# Designing an antibody Fv against RlpA

The target is endolytic peptidoglycan transglycosylase RlpA from Ferrimonas aestuarii: MFIGRSKVMKLIELSWVWALLLLGCSHQAPIGYSQQGQALAYDNLWQSWETANGEIFNQGSLTAAHKTLPFGTLVKVTNLDSGTSVIVRINDRGPFDGGQVIMMSLKAYGEIASAKNGETPVRIEVVR

The starting Fv, numbered sequentially along each chain: VH: EVQLVESGGGLVQPGGSLRLSCAASGFTIKDYIIHWVRQAPGKGLEWVAYILPSYSKTDYADSVKGRFTISADTSKNTAYLQMNSLRAEDTAVYYCARSEYSYFPIGSSKLDYWGQGTLVTVSS VL: DIQMTQSPSSLSASVGDRVTITCRASQDIFYFVAWYQQKPGKAPKLLIYSADDLESGVPSRFSGSGSGTDFTLTISSLQPEDFATYYCQQSFSKPLTFGQGTKVEIK

The two are predicted to dock like this:
Amino acid sequence: MFIGRSKVMKLIELSWVWALLLLGCSHQAPIGYSQQGQALAYDNLWQSWETANGEIFNQGSLTAAHKTLPFGTLVKVTNLDSGTSVIVRINDRGPFDGGQVIMMSLKAYGEIASAKNGETPVRIEVVR
Amino acid sequence: EVQLVESGGGLVQPGGSLRLSCAASGFTIKDYIIHWVRQAPGKGLEWVAYILPSYSKTDYADSVKGRFTISADTSKNTAYLQMNSLRAEDTAVYYCARSEYSYFPIGSSKLDYWGQGTLVTVSS
Amino acid sequence: DIQMTQSPSSLSASVGDRVTITCRASQDIFYFVAWYQQKPGKAPKLLIYSADDLESGVPSRFSGSGSGTDFTLTISSLQPEDFATYYCQQSFSKPLTFGQGTKVEIK
């Protein structure tokens, strides 16, 4: 029972990876890819530490972490409550401490919400 | 009740070593950042080091890098500061303090509980 | 390193006075400032965090303001127990740094 579910889920995941490779003359997520969930800002603990793509994290840059989107992807993040948005570049993978979909620099997060208020519901959309 | 209790201070000669302990109660240090902050007699506060046990992450002031090591034993709910190659300028009261952390920026921006301090005197 | 410059280094005031202490950061630190009170022989006590948020249990006569590089701690009506040394602290970037302190003395 567990073996059957595990194997099916692994095959589904591999199919999605192969589909991305089939798009992948450019190694890019499809323009228009969309995801909803919670966004948060980086804790300031992370300022000046190396991101997953090897850059130095800076709260003043328009950058973000995402679990799977390719580094360099430009993502429009829209606050679902206010309708305000900001474009960020993916340069990191986390860490995430929950089911959030994106973690943003304070500069970027501040364009759409106050970080003092915790997480914000957003839609993220690949735009380049 | 949240408490932090430092111990292990004393008189030591230059070049010597000491190990400070920060025993925590009322919270689990694994879920927090533990800092060491020192204050030389009659002087201001100087941050020394922190440890984030959940990510095995530490950092140090430049003045102590290579000489001091911060660590934590989560089973004893205690943090430590191993101080080697001590110098006269390391003479201070050493406080441990905690901060929250999360993916919310507010937590890590405050040292909300402090211990009473332990005096380290480095003198020939 | 981010330098935090407090002003003044000391002041004399009477009970009931409004006291203002300023802190300037050497670079933009957003709102990542905390303020501490320290009495002789005691550990520092947190008053204000994130520039303007009052810590639980701290009297409402304490308030903070500012963002970017310029920050202020205000005591609206000084009480006898408020004579102490006050420190600002940035937590925006390592190493964490404190201002040099402001000693508030009875006039």

All structures and outcomes here are computed predictions, and none has been measured in an experiment.

## Round 1: heavy-chain Tyr55 to Trp, light-chain Asp52 to Asn

Q: What comes of enlarging heavy-chain Tyr55 to Trp and neutralizing light-chain Asp52 to Asn?

A: The pair is predicted to be neutral, so the starting Fv remains the working design. Tyr55 in CDR-H2 rests against target Trp46 and Pro95, and Asp52 in CDR-L2 forms a salt bridge with target Lys116. The variant cannot be placed reliably, so its contacts cannot explain the tie.

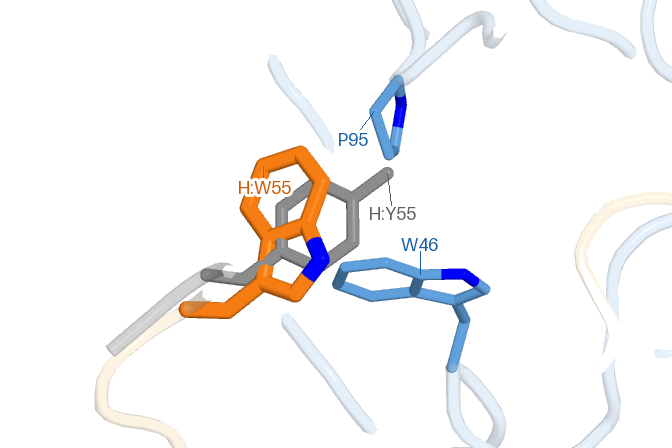
Heavy-chain Tyr55 to Trp near target Trp46 and Pro95, with the old side chain gray, the new one orange and target residues blue. Only one of the repeated predictions is pictured each time, with dashes for its possible hydrogen bonds; the description keeps to bonds found in a majority of the models.

## Round 2: light-chain Phe32 to Thr

Q: How does changing light-chain Phe32 to Thr in CDR-L1 fare?

A: It ranks higher and enters the working design. The phenyl ring packs against target Asn44 and Leu106, which Thr only grazes. Light-chain Tyr31 now reaches Leu106, while light-chain Phe92 loses its backbone hydrogen bond to Asn44 and its contact with target Gln47. A small polar residue may suit the space beside Asn44, though the contacts alone do not explain the gain.

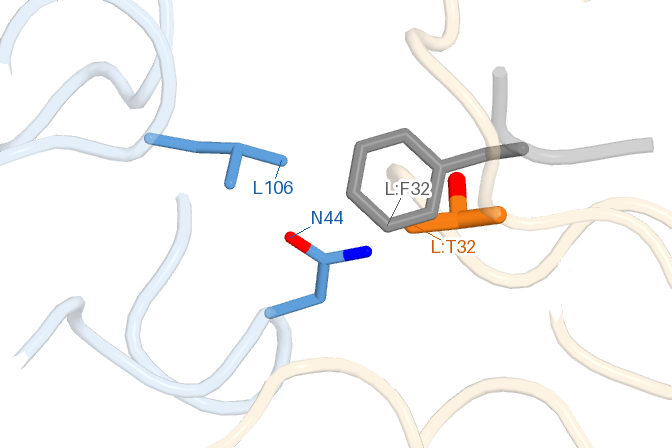
Light-chain Phe32 to Thr beside target Asn44 and Leu106.

## Round 3: heavy-chain Ser108 to Lys

Q: What happens when heavy-chain Ser108 in CDR-H3 becomes Lys?

A: Predicted binding is much weaker, and the mutation is dropped. Ser108 hydrogen-bonds to target Asp43, whereas the Lys variant has no dependable pose. Lysine could in principle pair with aspartate, but its long, charged side chain may fit poorly here.

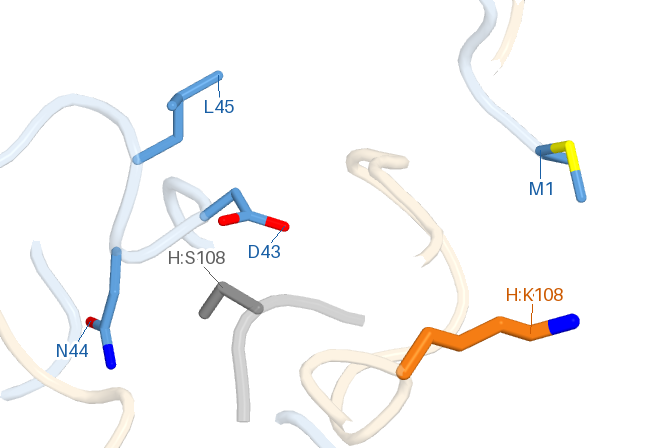
Heavy-chain Ser108 to Lys, overlaid on the earlier design's pose, near target Asp43, Asn44 and Leu45.

## Round 4: heavy-chain Tyr101 to Gly, light-chain Phe30 to Met

Q: What follows from changing heavy-chain Tyr101 to Gly and light-chain Phe30 to Met?

A: The pair ranks far lower and is set aside. Tyr101 in CDR-H3 covers target Leu45 and Trp46, and Phe30 in CDR-L1 lies against target Leu106 and Lys107. The new binding arrangement is uncertain. Losing either ring could cost hydrophobic packing, and glycine may also loosen the loop.

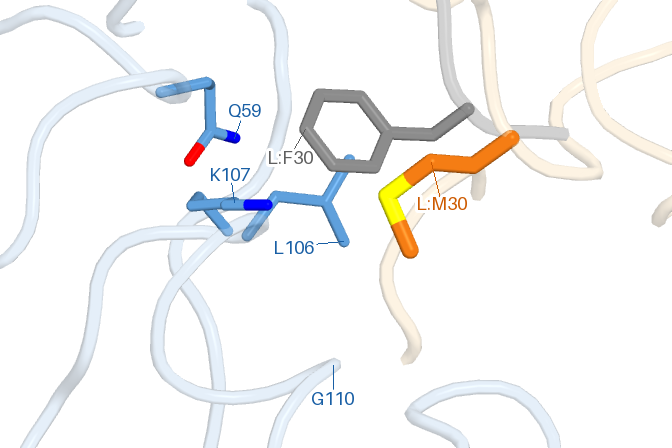
Light-chain Phe30 to Met near target Gln59, Leu106 and Lys107.

## Round 5: light-chain Asp52 to Leu

Q: What is the effect of changing light-chain Asp52 to Leu?

A: It is strongly disfavored by the calculation and is not kept. Leucine cannot form the salt bridge with target Lys116, and no reliable pose emerges. Since Asn appears tolerated in round 1, albeit alongside another mutation, the problem may be lost polarity as well as lost charge.

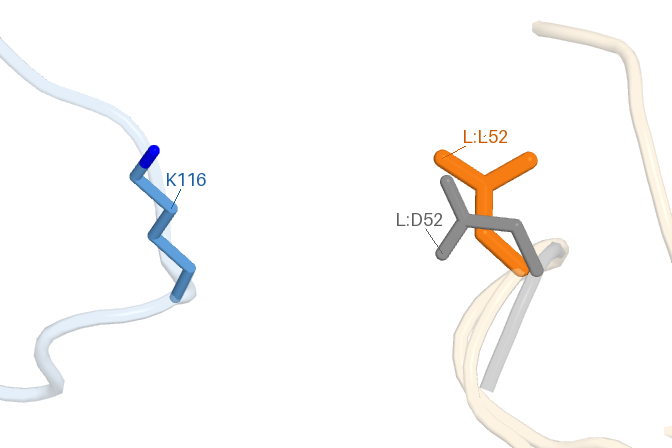
Light-chain Asp52 to Leu beside target Lys116.

## Round 6: heavy-chain Ser54 to Glu, light-chain Phe30 to Leu

Q: How does heavy-chain Ser54 to Glu do together with light-chain Phe30 to Leu?

A: The combination ranks much worse, leaving the working design unchanged. Ser54 in CDR-H2 has no consistent target contact, while Phe30 meets target Leu106 and Lys107. The variant's placement is unresolved. Together with round 4, this suggests that position 30 prefers a ring, although a second mutation clouds both comparisons.

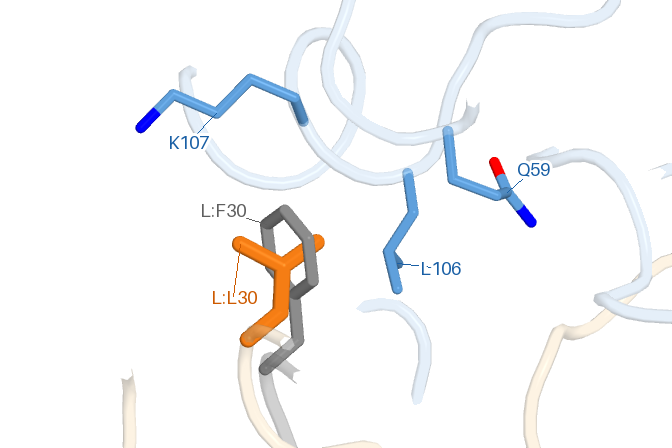
Light-chain Phe30 to Leu near target Gln59, Leu106 and Lys107.

## Round 7: heavy-chain Lys57 to Asn and Phe104 to Gly

Q: What if heavy-chain Lys57 becomes Asn and heavy-chain Phe104 becomes Gly?

A: The pair is predicted to be highly deleterious and is discarded. Lys57 in CDR-H2 lies against target Trp49, and Phe104 in CDR-H3 against target Leu40 and Gly118. Both replacements offer less surface for packing, but with no trustworthy pose, the cause remains open.

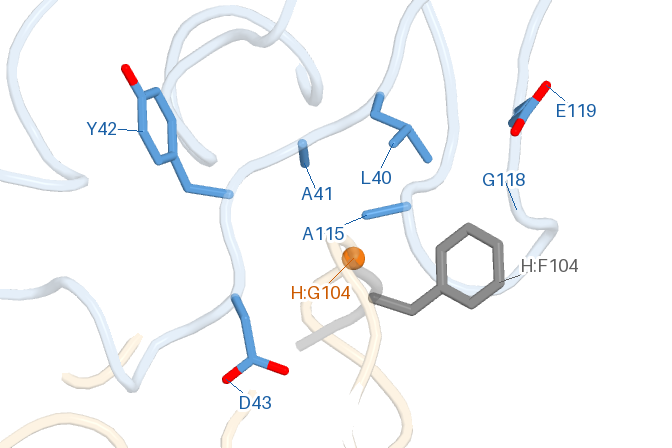
Heavy-chain Phe104 to Gly near target Leu40, Gly118 and Glu119.

## Round 8: heavy-chain Lys57 to Arg, light-chain Phe92 to Tyr

Q: Where do heavy-chain Lys57 to Arg and light-chain Phe92 to Tyr leave the design?

A: Predicted binding is stronger, and both carry forward. Arg57 keeps the contact with target Trp49, whose ring may suit its flat, charged end. In CDR-L3, Tyr92 retains target Gln59 and adds Gln47, polar neighbors that plausibly suit a hydroxyl. Heavy-chain Tyr103 loses contact with target Phe96. Either mutation could account for the gain.

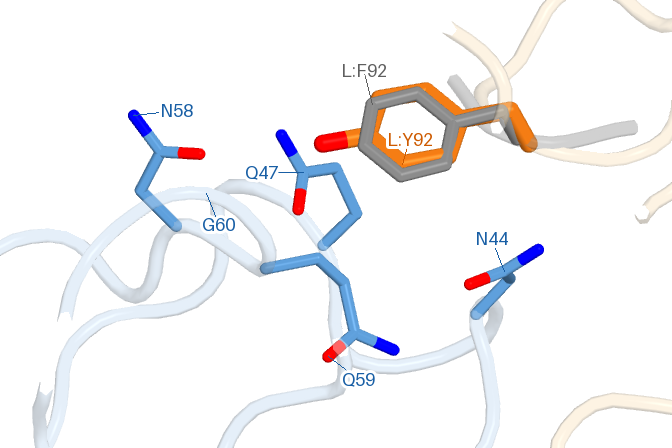
Light-chain Phe92 to Tyr near target Gln47 and Gln59.

## Round 9: heavy-chain Phe104 to Thr, light-chain Tyr31 to Phe

Q: What results from pairing heavy-chain Phe104 to Thr with light-chain Tyr31 to Phe?

A: The variant ranks about level, so neither mutation is adopted. Thr104 keeps target Gly118 but loses Glu119. In CDR-L1, Phe31 adds target Ala115 to the existing contacts with Leu106 and Lys116. Heavy-chain Tyr55 gains target Pro95 as heavy-chain Tyr103 loses Met103, so gains and losses may cancel.

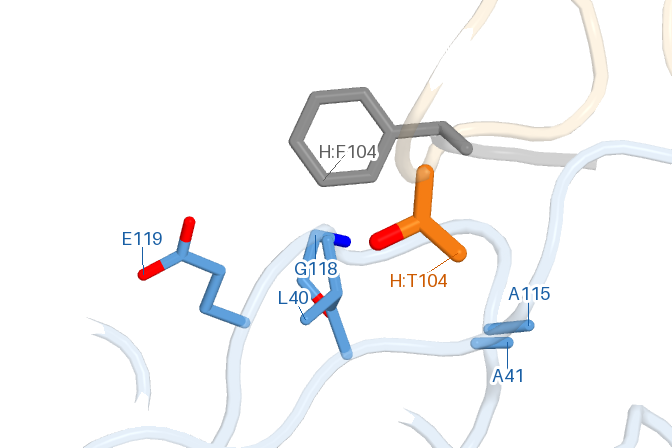
Heavy-chain Phe104 to Thr near target Gly118 and Glu119.

## Round 10: heavy-chain Phe104 to Tyr, light-chain Tyr31 to Phe

Q: And if heavy-chain Phe104 to Tyr accompanies light-chain Tyr31 to Phe?

A: This pair is favored by the calculation and joins the working design. Phe31 again adds target Ala115, while Tyr104 keeps target Glu119 and gives up Gly118. Only position 104 differs from round 9, so Tyr outperforms Thr there, perhaps through its broader packing surface. The contribution of Phe31 is not isolated.

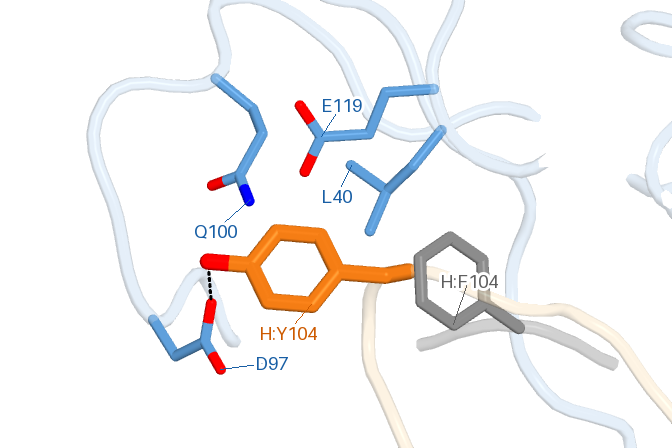
Heavy-chain Phe104 to Tyr near target Leu40, Asp97 and Glu119, with the old binder overlaid on the new pose.

## Round 11: heavy-chain Tyr103 to Thr, light-chain Ser91 to His

Q: How does the design respond to heavy-chain Tyr103 to Thr with light-chain Ser91 to His?

A: It ranks lower, and both are left behind. Tyr103 in CDR-H3 spans target Leu40, Trp46, Pro95, Asp97 and Met103, of which Thr retains only Leu40. His91 in CDR-L3 preserves the backbone hydrogen bond to target Asn44. However, light-chain Thr32 loses its hydrogen bond to Asn44, and heavy-chain Ile106 leaves target Leu106. The missing ring is a likely cause, though His91 may contribute.

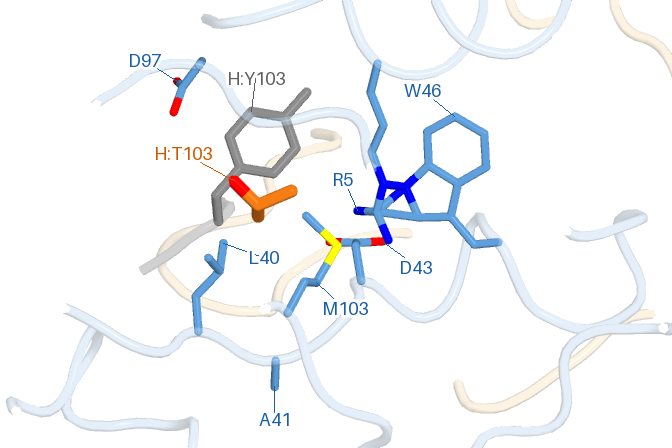
Heavy-chain Tyr103 to Thr among target Leu40, Trp46, Asp97 and Met103.

## Round 12: heavy-chain Tyr55 to Gly and Ile106 to Pro

Q: What happens with heavy-chain Tyr55 to Gly plus heavy-chain Ile106 to Pro?

A: The pair is predicted to be beneficial and is retained. Gly55 gives up target Trp46. In CDR-H3, Ile106 contacts target Ala41, Tyr42, Asp43 and Leu106, whereas Pro only brushes Asp43. Yet heavy-chain Tyr103 gains a backbone-to-backbone hydrogen bond with Asp43, and heavy-chain Pro105 now packs against that residue, while heavy-chain Tyr104 loses target Glu119. Proline may set the loop in a better shape, although its effect cannot be separated from that of Gly55.

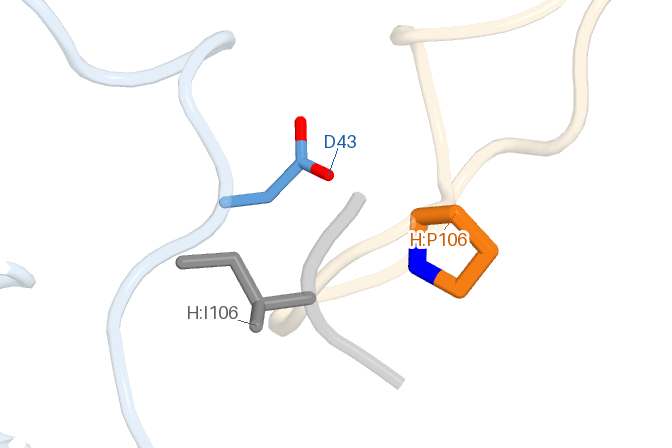
Heavy-chain Ile106 to Pro beside target Asp43, with the old binder overlaid on the new pose.

## Round 13: heavy-chain Pro105 to Asp

Q: What does changing heavy-chain Pro105 to Asp do?

A: Predicted binding is weaker, so Pro105 stays. Its packing against target Ala41, Tyr42 and Asp43 gives way to a backbone hydrogen bond to Asp43. Heavy-chain Pro106 gains target Leu106, but heavy-chain Tyr103 loses target Phe96 and Asp97, and heavy-chain Gly107 loses its backbone bond to Asp43. The loop probably needs proline's rigidity, and an acid near Asp43 may add repulsion.

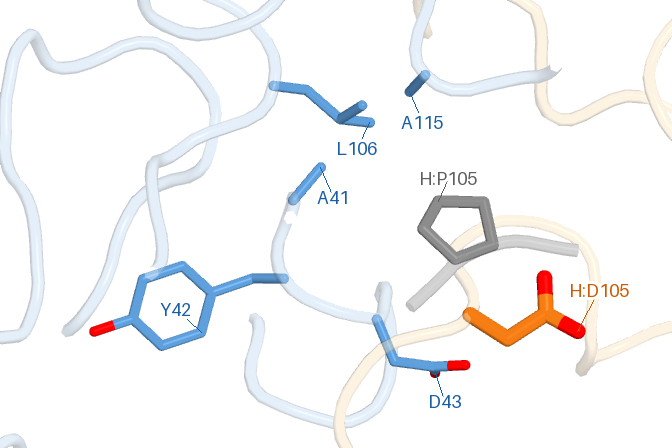
Heavy-chain Pro105 to Asp near target Ala41, Tyr42 and Asp43.

## Round 14: heavy-chain Ser108 to Ile, light-chain Asp53 to Gln

Q: How does heavy-chain Ser108 to Ile fare alongside light-chain Asp53 to Gln?

A: The variant ranks better and becomes the working design. Ile108 keeps the backbone hydrogen bond to target Asp43 and trades serine's side-chain bond for packing against target Asn44 and Leu45. In CDR-L2, Gln53 gives up the salt bridge and scarcely reaches target Lys116, which light-chain Ser50 also releases. The new packing may outweigh these losses, but neither mutation is tested alone.

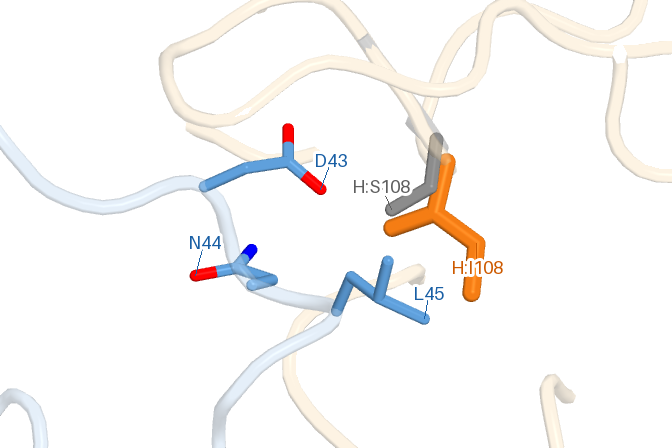
Heavy-chain Ser108 to Ile beside target Asp43, Asn44 and Leu45.

## Round 15: heavy-chain Tyr103 to Glu

Q: What comes of changing heavy-chain Tyr103 to Glu?

A: It ranks far lower and is rejected. Tyr103 packs against target Trp46, Pro95, Phe96 and Asp97, and its backbone hydrogen-bonds to Asp43 and Trp46. Glu keeps only Asp97, placing like charges close together. Heavy-chain Ile33 and Tyr50 also lose target Leu45, and heavy-chain Leu52 loses target Trp49, although light-chain Ser50 regains target Lys116. Repulsion and lost aromatic packing probably combine to unsettle the interface.

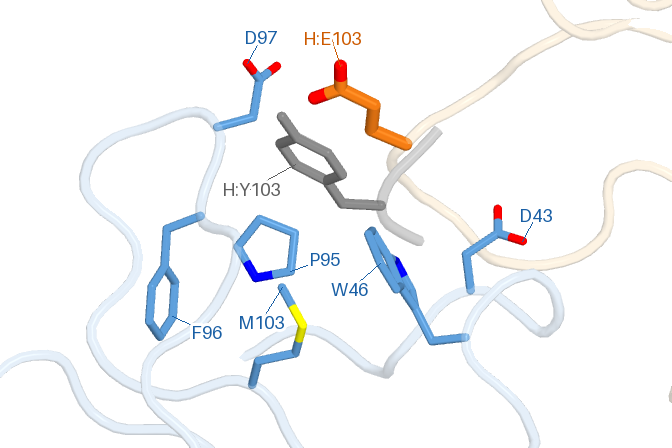
Heavy-chain Tyr103 to Glu among target Trp46, Pro95, Phe96 and Asp97.

## The resulting design

The round 14 design is the best overall, ranking far above the start with a confidently predicted interface. It carries heavy-chain Gly55, Arg57, Tyr104, Pro106 and Ile108, and light-chain Phe31, Thr32, Gln53 and Tyr92.

Its sequence is: VH: EVQLVESGGGLVQPGGSLRLSCAASGFTIKDYIIHWVRQAPGKGLEWVAYILPSGSRTDYADSVKGRFTISADTSKNTAYLQMNSLRAEDTAVYYCARSEYSYYPPGISKLDYWGQGTLVTVSS VL: DIQMTQSPSSLSASVGDRVTITCRASQDIFFTVAWYQQKPGKAPKLLIYSADQLESGVPSRFSGSGSGTDFTLTISSLQPEDFATYYCQQSYSKPLTFGQGTKVEIK

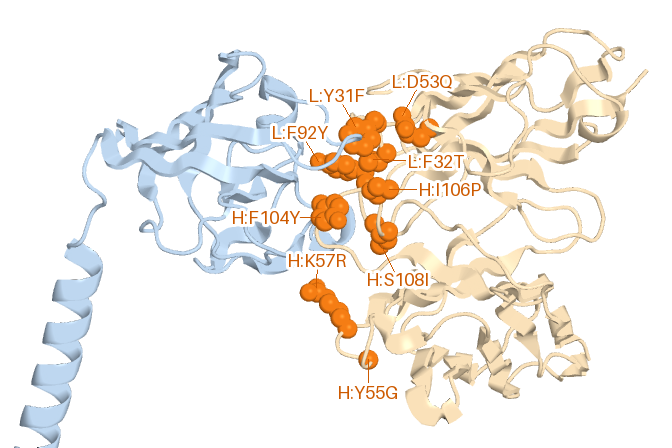
The whole final complex, with the target pale blue, the binder pale orange and side chains that differ from the start as orange spheres.

## What this target wants from a binder

On the heavy chain, the predictions favor an aromatic residue at 103 against target Trp46 and Pro95 to Asp97, with Tyr104 beside target Leu40. They favor prolines at 105 and 106, in a loop whose backbone hydrogen-bonds to target Asp43. Ile33, Tyr50, Leu52, Tyr101 and Ile108 provide hydrophobic cover for target Leu45, and Arg57 lies against target Trp49.

On the light chain, the favored design places rings at 30 and 31 around target Leu106, small polar Thr32 and the Ser91 backbone at target Asn44, and Tyr92 by target Gln47 and Gln59. Asp52 pairs with target Lys116, while the salt bridge from position 53 appears dispensable.

The calculations disfavor acids at heavy-chain 103 and 105, Lys at heavy-chain 108 and Leu at light-chain 52. Less certainly, because these mutations come in pairs, they also disfavor Gly at heavy-chain 101 or 104 and removing the ring at light-chain 30.